Scientist: The target is nicotinamide-nucleotide adenylyltransferase from Picrophilus torridus: MRAFIVGRFQPFHNGHMEILKRILHENDSVIIGIGSAQFSHTLKDPFTAGERHLMISSALEESGVYNYYLVPIEDVNSNPLWVSHVESLTPPFQRVYTNNPLVKRLFYEKGYEVLSMDLLNRKEWSGTSIRNKMIRGENWKKDVPPAVARVIDEIDGVSRIRDLSESDE

The starting minibinder is: MTDEELVELFLALADEEDEEFLALFRAFLYALDDGDFDEETQKEFAKEFEAYLERLKRRRRRR

Predicted starting complex, target first:
Amino acid sequence: MRAFIVGRFQPFHNGHMEILKRILHENDSVIIGIGSAQFSHTLKDPFTAGERHLMISSALEESGVYNYYLVPIEDVNSNPLWVSHVESLTPPFQRVYTNNPLVKRLFYEKGYEVLSMDLLNRKEWSGTSIRNKMIRGENWKKDVPPAVARVIDEIDGVSRIRDLSESDE
Amino acid sequence: MTDEELVELFLALADEEDEEFLALFRAFLYALDDGDFDEETQKEFAKEFEAYLERLKRRRRRR
């Protein structure tokens, strides 16, 4: 069985890692869609698709996980076409893991098995919380896999986010 | 507004090619799966979407 999950991963964090490990316990492999792949260098989407790809692949491989596909998925200009767009970029899959009711509806109508993801630590492990900690100088590294922290340090990602928080005001 | 009501409204507007609608669609599509969409954020999103609907009604009256 091959699973599919999509997120922005801005950045990839411990909550995402726990979900992926659980999905791979139940499936042979997973397709990880990096959503809104065309956006970067904004406060809500600070990291490029390539930077997000590096964060995720480094974190997974350091955890001994290799049975994944990373696929950047740009937004489309027509909502009914989004599932077909995903399908054009991906190998075949059978299961979709999502808690988002729009994603669930779109894939269910195409005949996919759609499963809810169990248990997210919503307050501590969210992209918004982690980005806010970066702005405030708080300890964000505990909320992400060590490989993700190293990538963010390598690209001066905290400086980027702080600069963006000053200009988006 | 409930998540189901939001989905029905988004699907009813699915043929809109308006950049503002597409931005709202994108925000909704990914927020819940990233863990960025709690109750407070849902209320703010619904408020933004309702404001968009009001702007859309004004534009249609001006055609």
């Amino acid at each position: 069985m091959r699973a599919f999950i999509v997120g922005r991963f801005q950045p990839f964090h411990n909550g995402h890692m726990e979900i992926l490990k659980r999905i791979l316990h139940e499936n042979d492999s997973v397709i990880i869609g990096i959503g809104s792949a065309q956006f970067s260098h904004t406060l809500k989407d600070p990291f490029t698709a390539g930077e997000r790809h590096l964060m995720i692949s480094s974190a997974l491989e350091e955890s001994g996980v290799y049975n994944y596909y990373l696929v950047p998925i740009e937004d489309v200009n027509s909502n009914p076409l989004w599932v077909s767009h995903v399908e054009s970029l991906t190998p075949p899959f059978q299961r979709v893991y999502t808690n988002n009711p729009l994603v669930k509806r779109l894939f269910y109508e195409k005949g996919y098995e759609v499963l809810s993801m169990d248990l997210l630590n919503r307050k501590e492990w969210s992209g918004t919380s982690i980005r806010n900690k970066m702005i405030r100088g708080e300890n964000w590294k505990k909320d992400v896999p060590p490989a993700v922290a190293r990538v963010i340090d390598e690209i001066d990602g905290v400086s980027r986010i702080r600069d963006l928080s000053e200009s988006d005001e | 507004m409930t998540d189901e009501e939001l989905v029905e409204l988004f699907l009813a507007l699915a043929d809109e090619e308006d950049e503002e609608f597409l931005a709202l669609f994108r925000a909704f599509l990914y927020a819940l799966d990233d863990g960025d969409f709690d109750e407070e954020t849902q209320k703010e999103f619904a408020k933004e979407f309702e404001a968009y609907l009001e702007r859309l009604k004004r534009r249609r009256r001006r055609r």

Colleague: Every structure and binding effect here is computed, not measured.

Scientist: What does the first round, Asp33Asn, do to the binder?

Colleague: It gives a predicted loss, so the starting design remains the incumbent. Asp33, on binder helix 2, rests against target Thr98 and hydrogen bonds to it and to the backbone of target Asn99. Asparagine is similar in shape, but it is neutral and swaps an accepting oxygen for a donor group, which may upset those bonds. The variant cannot be placed reliably on the target, so its contacts are unknown.

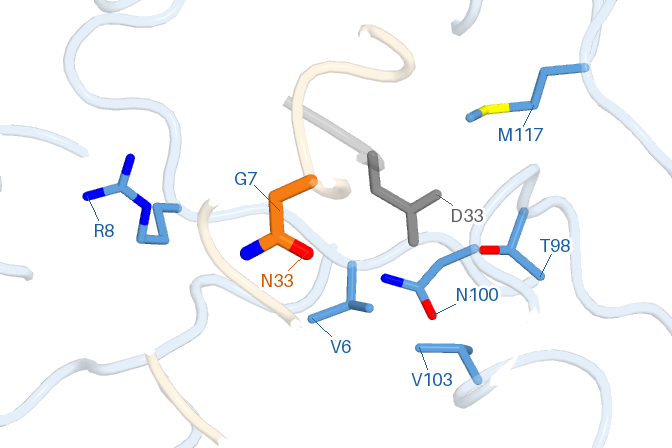
Asp33Asn is overlaid on the earlier pose near target Thr98 and Asn100, with the old side chain gray, the new one orange and target residues blue. These views use one predicted model apiece and draw its polar contacts as dashes; the text goes by what most predictions agree on, which may be fewer bonds.

Scientist: What about Phe28Ile, on the same helix?

Colleague: It underperforms in silico and is dropped. Binder Phe28 lies against target Leu102 while its backbone hydrogen bonds to target Asn100. Isoleucine is shorter and branches near the backbone, so it may cover that leucine poorly, though again the variant's placement is too uncertain to tell.

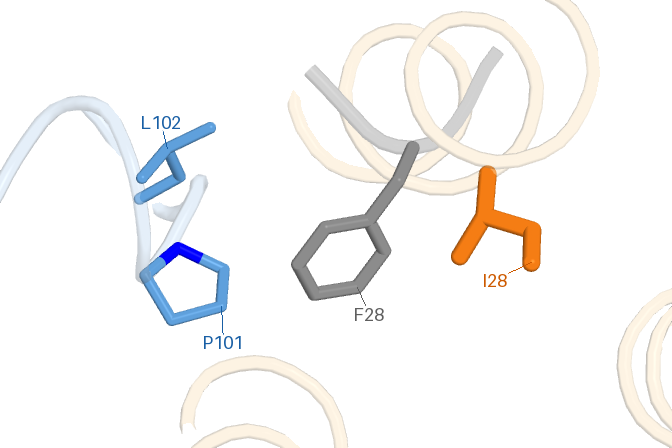
Phe28Ile is shown beside target Pro101 and Leu102.

Scientist: How does Leu22His/Arg26Tyr/Leu32Ile fare, all on helix 2?

Colleague: The combination is expected to enhance affinity and becomes the incumbent. Where binder Leu22 leans on target Asn77, histidine hydrogen bonds to target Asn79 and the Val76 backbone, a sensible match for a polar loop. Binder Arg26 touches target Phe39 and forms a salt bridge with target Asp75; tyrosine instead lies against target Asp75 and Trp82 and also bonds to the Val76 backbone. Binder position 32 shifts from target Asn100 and Pro101 to Asn99 and Asn100, and binder Tyr30 picks up target Gly7. This round cannot assign the credit to any one edit.

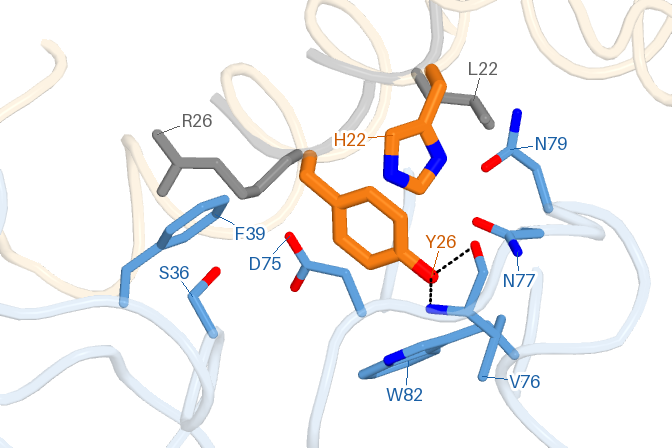
Arg26Tyr and Leu22His appear with target Phe39, Asp75, Val76, Asn77, Asn79 and Trp82.

Scientist: And Ala27Glu?

Colleague: That is a predicted gain, and it is kept. Alanine at this helix 2 position only grazes target Lys44, whereas the longer, negatively charged glutamate forms a salt bridge with it. Binder Tyr30 also gains packing and a hydrogen bond with target Trp82, so the benefit need not come from the charge pair.

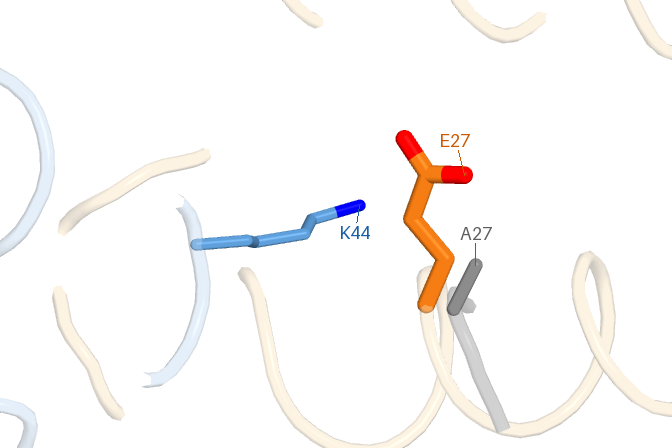
Ala27Glu is drawn with target Lys44.

Scientist: What happens with Leu11Ile/Tyr26Arg?

Colleague: A large predicted loss, so the incumbent stands. Leu11, on binder helix 1, rests on target Arg105, while isoleucine only brushes target Leu102 and Leu106. Arginine at binder position 26 forms salt bridges with target Asp45 and Asp75, but it gives up tyrosine's contacts with target Trp82 and Val76 and brings its positive charge near target Arg8. Binder Leu29 also loses target Leu102, and binder Tyr30 loses target Trp82. Repulsion and looser packing plausibly outweigh the new bridges, and either edit may contribute.

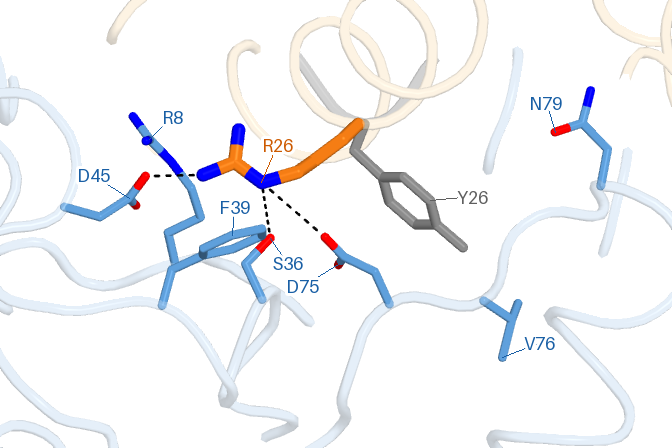
Tyr26Arg is shown among target Arg8, Phe39, Asp45, Asp75 and Val76.

Scientist: How does Asp33Tyr compare with the incumbent?

Colleague: It is computed to be unfavorable and is set aside. The ring settles against target Asn100 and Pro101, without aspartate's hydrogen bonds to target Thr98 and Asn99. Among other shifts, binder Asp34 loses its salt bridge to target Arg8. Taken with the asparagine result, this suggests the site prefers a small carboxylate.

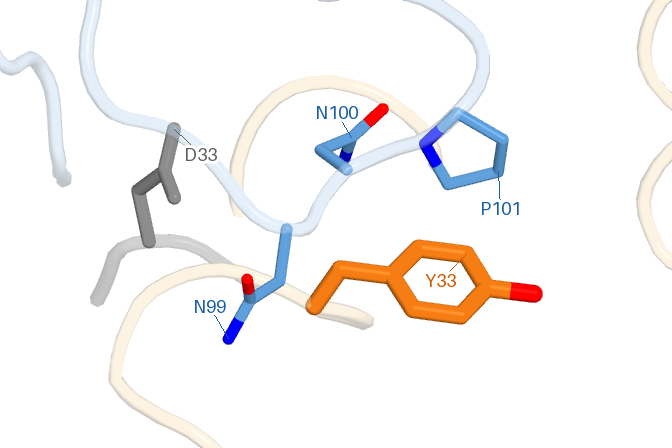
Asp33Tyr appears near target Asn99, Asn100 and Pro101, with the old binder overlaid on the new pose.

Scientist: What does Glu4Asp/Tyr26Arg give?

Colleague: The pair is expected to reduce affinity, and neither edit stays. Position 4, on binder helix 1, has no consistent target contact with either acid. Binder Arg26 pairs with target Asp75, but tyrosine's contacts with target Trp82 and Val76 disappear. Once more, binder Leu29 and Tyr30 come away from target Leu102 and Trp82, respectively. Arginine is the likelier culprit, although it is not tested alone.

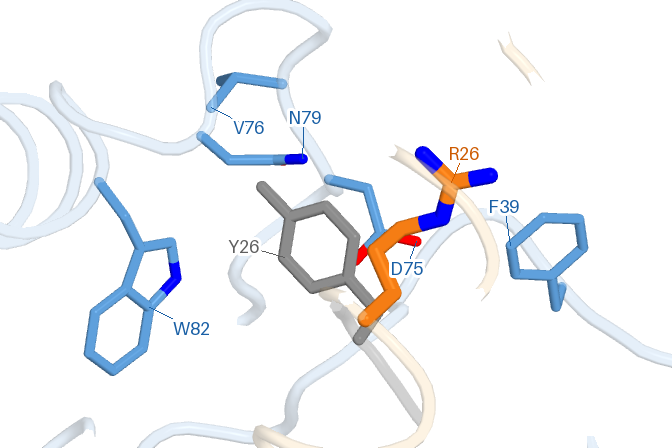
Tyr26Arg is drawn beside target Asp75, Val76 and Trp82.

Scientist: And Val7Ala/Phe10Leu, both on helix 1?

Colleague: This variant outperforms in silico and takes over as the incumbent. Binder Ala7 keeps valine's contacts with target Pro101 and Leu102 but no longer reaches target Arg105. Binder Leu10 touches target Leu102, as phenylalanine does. Elsewhere, binder Asp3 gains target Pro101 and binder Asp34 bonds to the target Phe9 backbone, while binder Ile32 and Asp36 lose some packing. Smaller side chains may let the helices settle better, but the two effects cannot be separated.

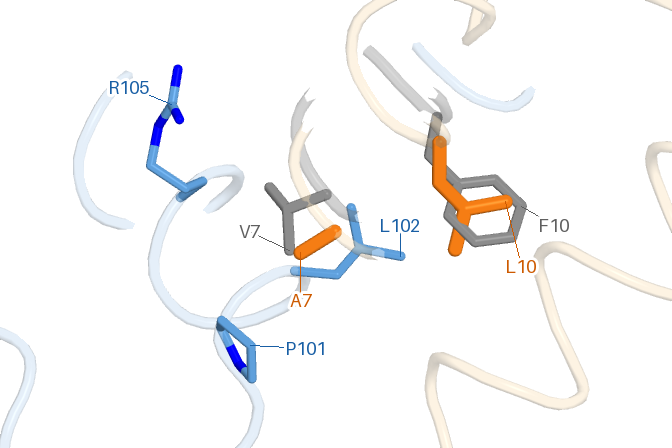
Val7Ala and Phe10Leu are shown with target Pro101, Leu102 and Arg105.

Scientist: Back on helix 2, what comes of Phe25Trp?

Colleague: It is predicted to be advantageous and is carried forward. Tryptophan retains phenylalanine's contacts with target Asn79 and Leu102 and extends to target Leu106. The broader ring probably covers more of this hydrophobic patch, enough to offset binder Ala14 losing touch with target Pro80.

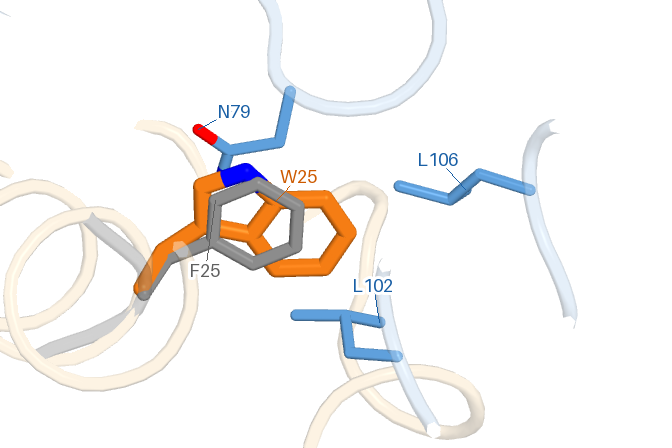
Phe25Trp appears alongside target Asn79, Leu102 and Leu106.

Scientist: How about Glu4Pro/Glu27Phe?

Colleague: The pair is predicted to be tolerated, with no clear change, so the incumbent stays. Binder Glu4 now rests on target Pro101, which proline only skims. Phenylalanine at binder position 27 gives up the salt bridge to target Lys44 and finds no lasting partner. That bridge therefore looks dispensable.

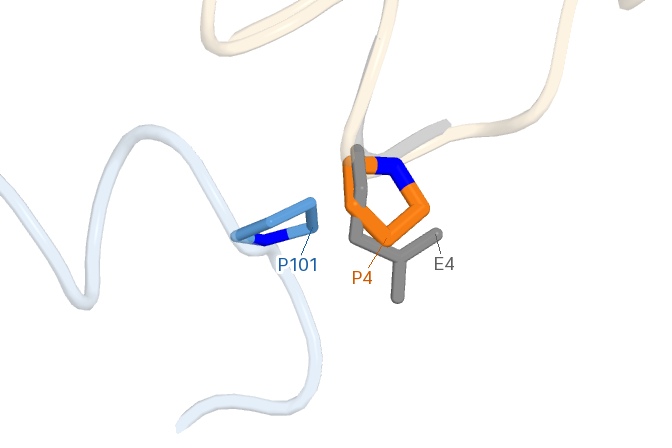
Glu4Pro is shown next to target Pro101.

Scientist: What is the result for Trp25Phe/Tyr26Arg?

Colleague: It is predicted to be damaging and is discarded. Binder Phe25 falls short of target Leu106, and binder Arg26 again trades contacts with target Trp82 and Val76 for a salt bridge to target Asp75. Binder Ala14 regains target Pro80, but binder Tyr30 loses target Ser36. The outcome fits the earlier rounds at both positions, without showing how the cost divides.

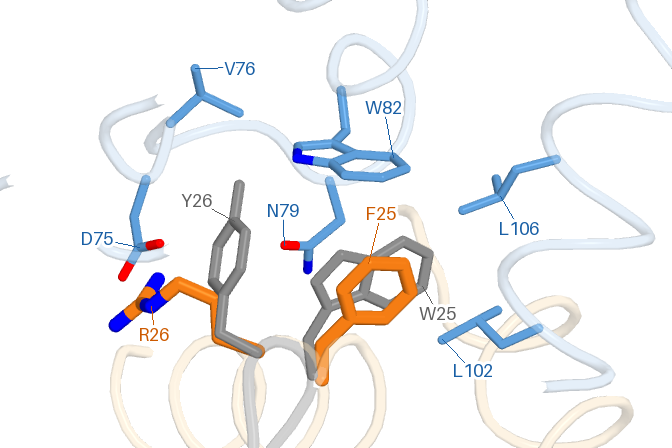
Tyr26Arg and Trp25Phe are drawn with target Asp75, Val76, Trp82, Leu102 and Leu106.

Scientist: And Ala46Thr/Glu50Arg, on helix 3?

Colleague: Together they are computed to be favorable, and both join the incumbent. Neither position makes a consistent contact with the target before or after, so the contacts do not explain the result. An effect on the binder's own fold or overall charge is conceivable.

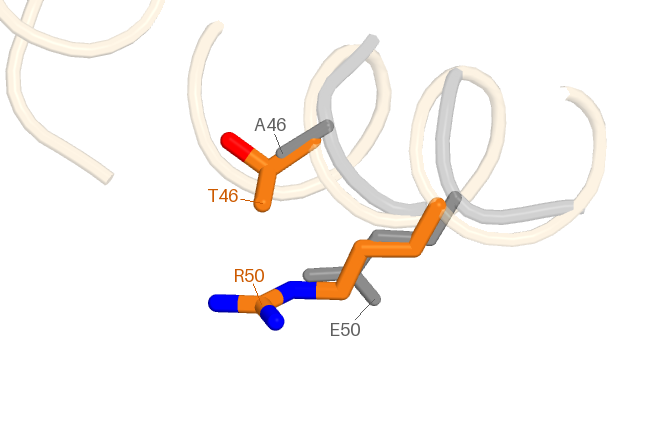
Ala46Thr and Glu50Arg are shown with no target residue near enough to draw.

Scientist: What does Tyr26Thr do?

Colleague: It performs about equally in silico, and tyrosine is retained. Threonine only brushes target Ser36 and Asp75, lacking the ring's packing on target Trp82 and the hydrogen bond to target Val76. Binder His22 also slips off target Asn77. Tyrosine's contacts thus seem optional, and the earlier rounds may say more about arginine fitting poorly than about a need for a ring.

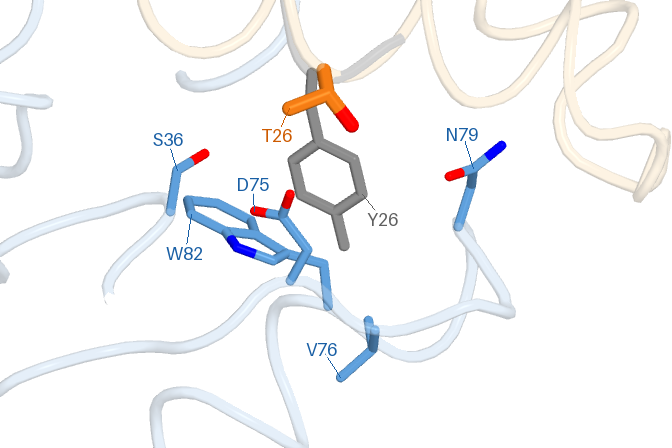
Tyr26Thr appears among target Ser36, Asp75, Val76 and Trp82.

Scientist: How does Glu27Tyr turn out?

Colleague: It is computed to be neutral, so glutamate stays. In this incumbent, binder Glu27 makes only glancing contact with target Lys44, and tyrosine holds no steady contact. Glutamate outperforms alanine here, yet aromatic residues do about as well, so size might matter more than charge. The contacts do not show why.

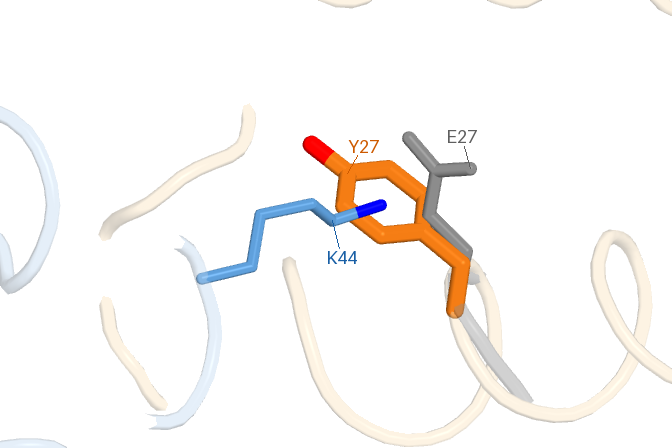
Glu27Tyr is drawn near target Lys44.

Scientist: What about Phe21Asn/Tyr26His?

Colleague: That round brings a predicted loss and is not adopted. Position 21, on binder helix 2, only grazes target Asn79 with either residue. Binder His26 keeps the contact with target Asp75 and the bond to the target Val76 backbone, but misses target Trp82. Since threonine misses it too at no evident cost, suspicion falls on Phe21Asn, though the pair leaves this open.

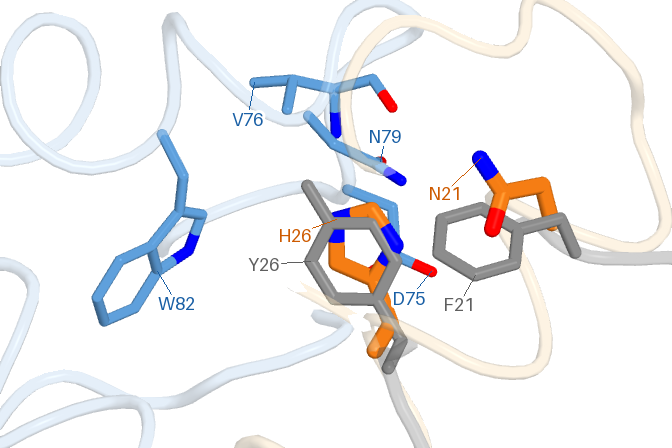
Tyr26His and Phe21Asn are shown with target Asp75, Val76, Asn79 and Trp82.

Scientist: And Phe21Val?

Colleague: It is expected to reduce affinity, leaving the incumbent in place. Valine, like phenylalanine, scarcely reaches target Asn79, but binder Leu11 loses its contact with target Leu106. The large ring may brace the binder's helices and so position other residues, which would also fit the asparagine round.

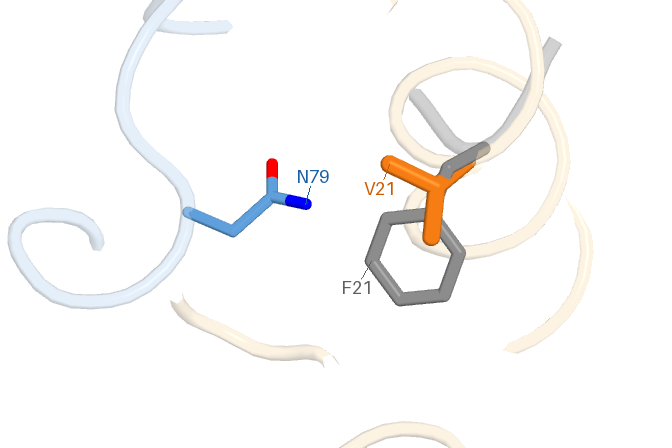
Phe21Val appears beside target Asn79.

Scientist: Which design is best overall?

Colleague: The one carrying Val7Ala/Phe10Leu/Leu22His/Phe25Trp/Arg26Tyr/Ala27Glu/Leu32Ile/Ala46Thr/Glu50Arg. It shows a large predicted gain over the start, with a confidently modelled interface. Its sequence is: MTDEELAELLLALADEEDEEFHALWYEFLYAIDDGDFDEETQKEFTKEFRAYLERLKRRRRRR

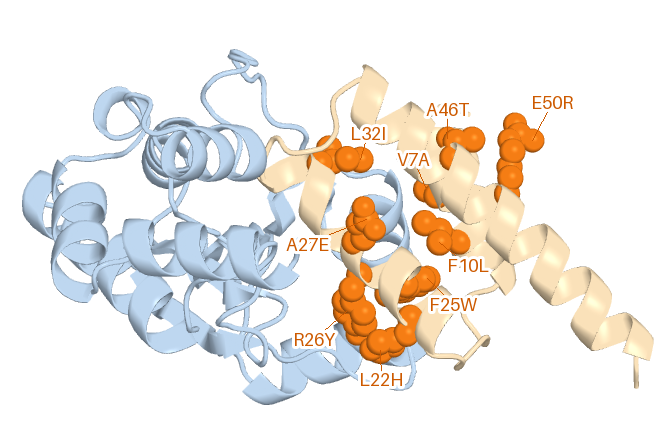
The whole final complex shows the target in pale blue and the binder in pale orange, with side chains that differ from the start as orange spheres.

Scientist: So what does this target want from a binder?

Colleague: The predictions favor an interface carried by helix 2, with acidic residues at one end. Binder Asp33 bonds to target Thr98 and Asn99, and it outperforms both replacements. Binder Asp34 and the nearby loop residue Asp36 pair with target Arg8 and bond to the target backbone, though neither is tested by an edit.

They also favor hydrophobic cover over target Leu102 and Leu106, with tryptophan at binder position 25 and phenylalanine at 28. The unedited binder Leu29 and Tyr30 lie against target Trp82. On binder helix 1, the preferred design keeps Leu11 and takes the smaller Ala7 and Leu10 as a pair. Binder His22 offers a hydrogen bond to target Asn79, although its benefit is seen only in combination.

Binder position 26 accepts tyrosine or threonine, and 27 accepts glutamate or an aromatic residue. The predictions argue against replacing binder Asp33, against shrinking the rings at binder positions 21, 25 and 28, and probably against arginine at 26, despite its salt bridge to target Asp75.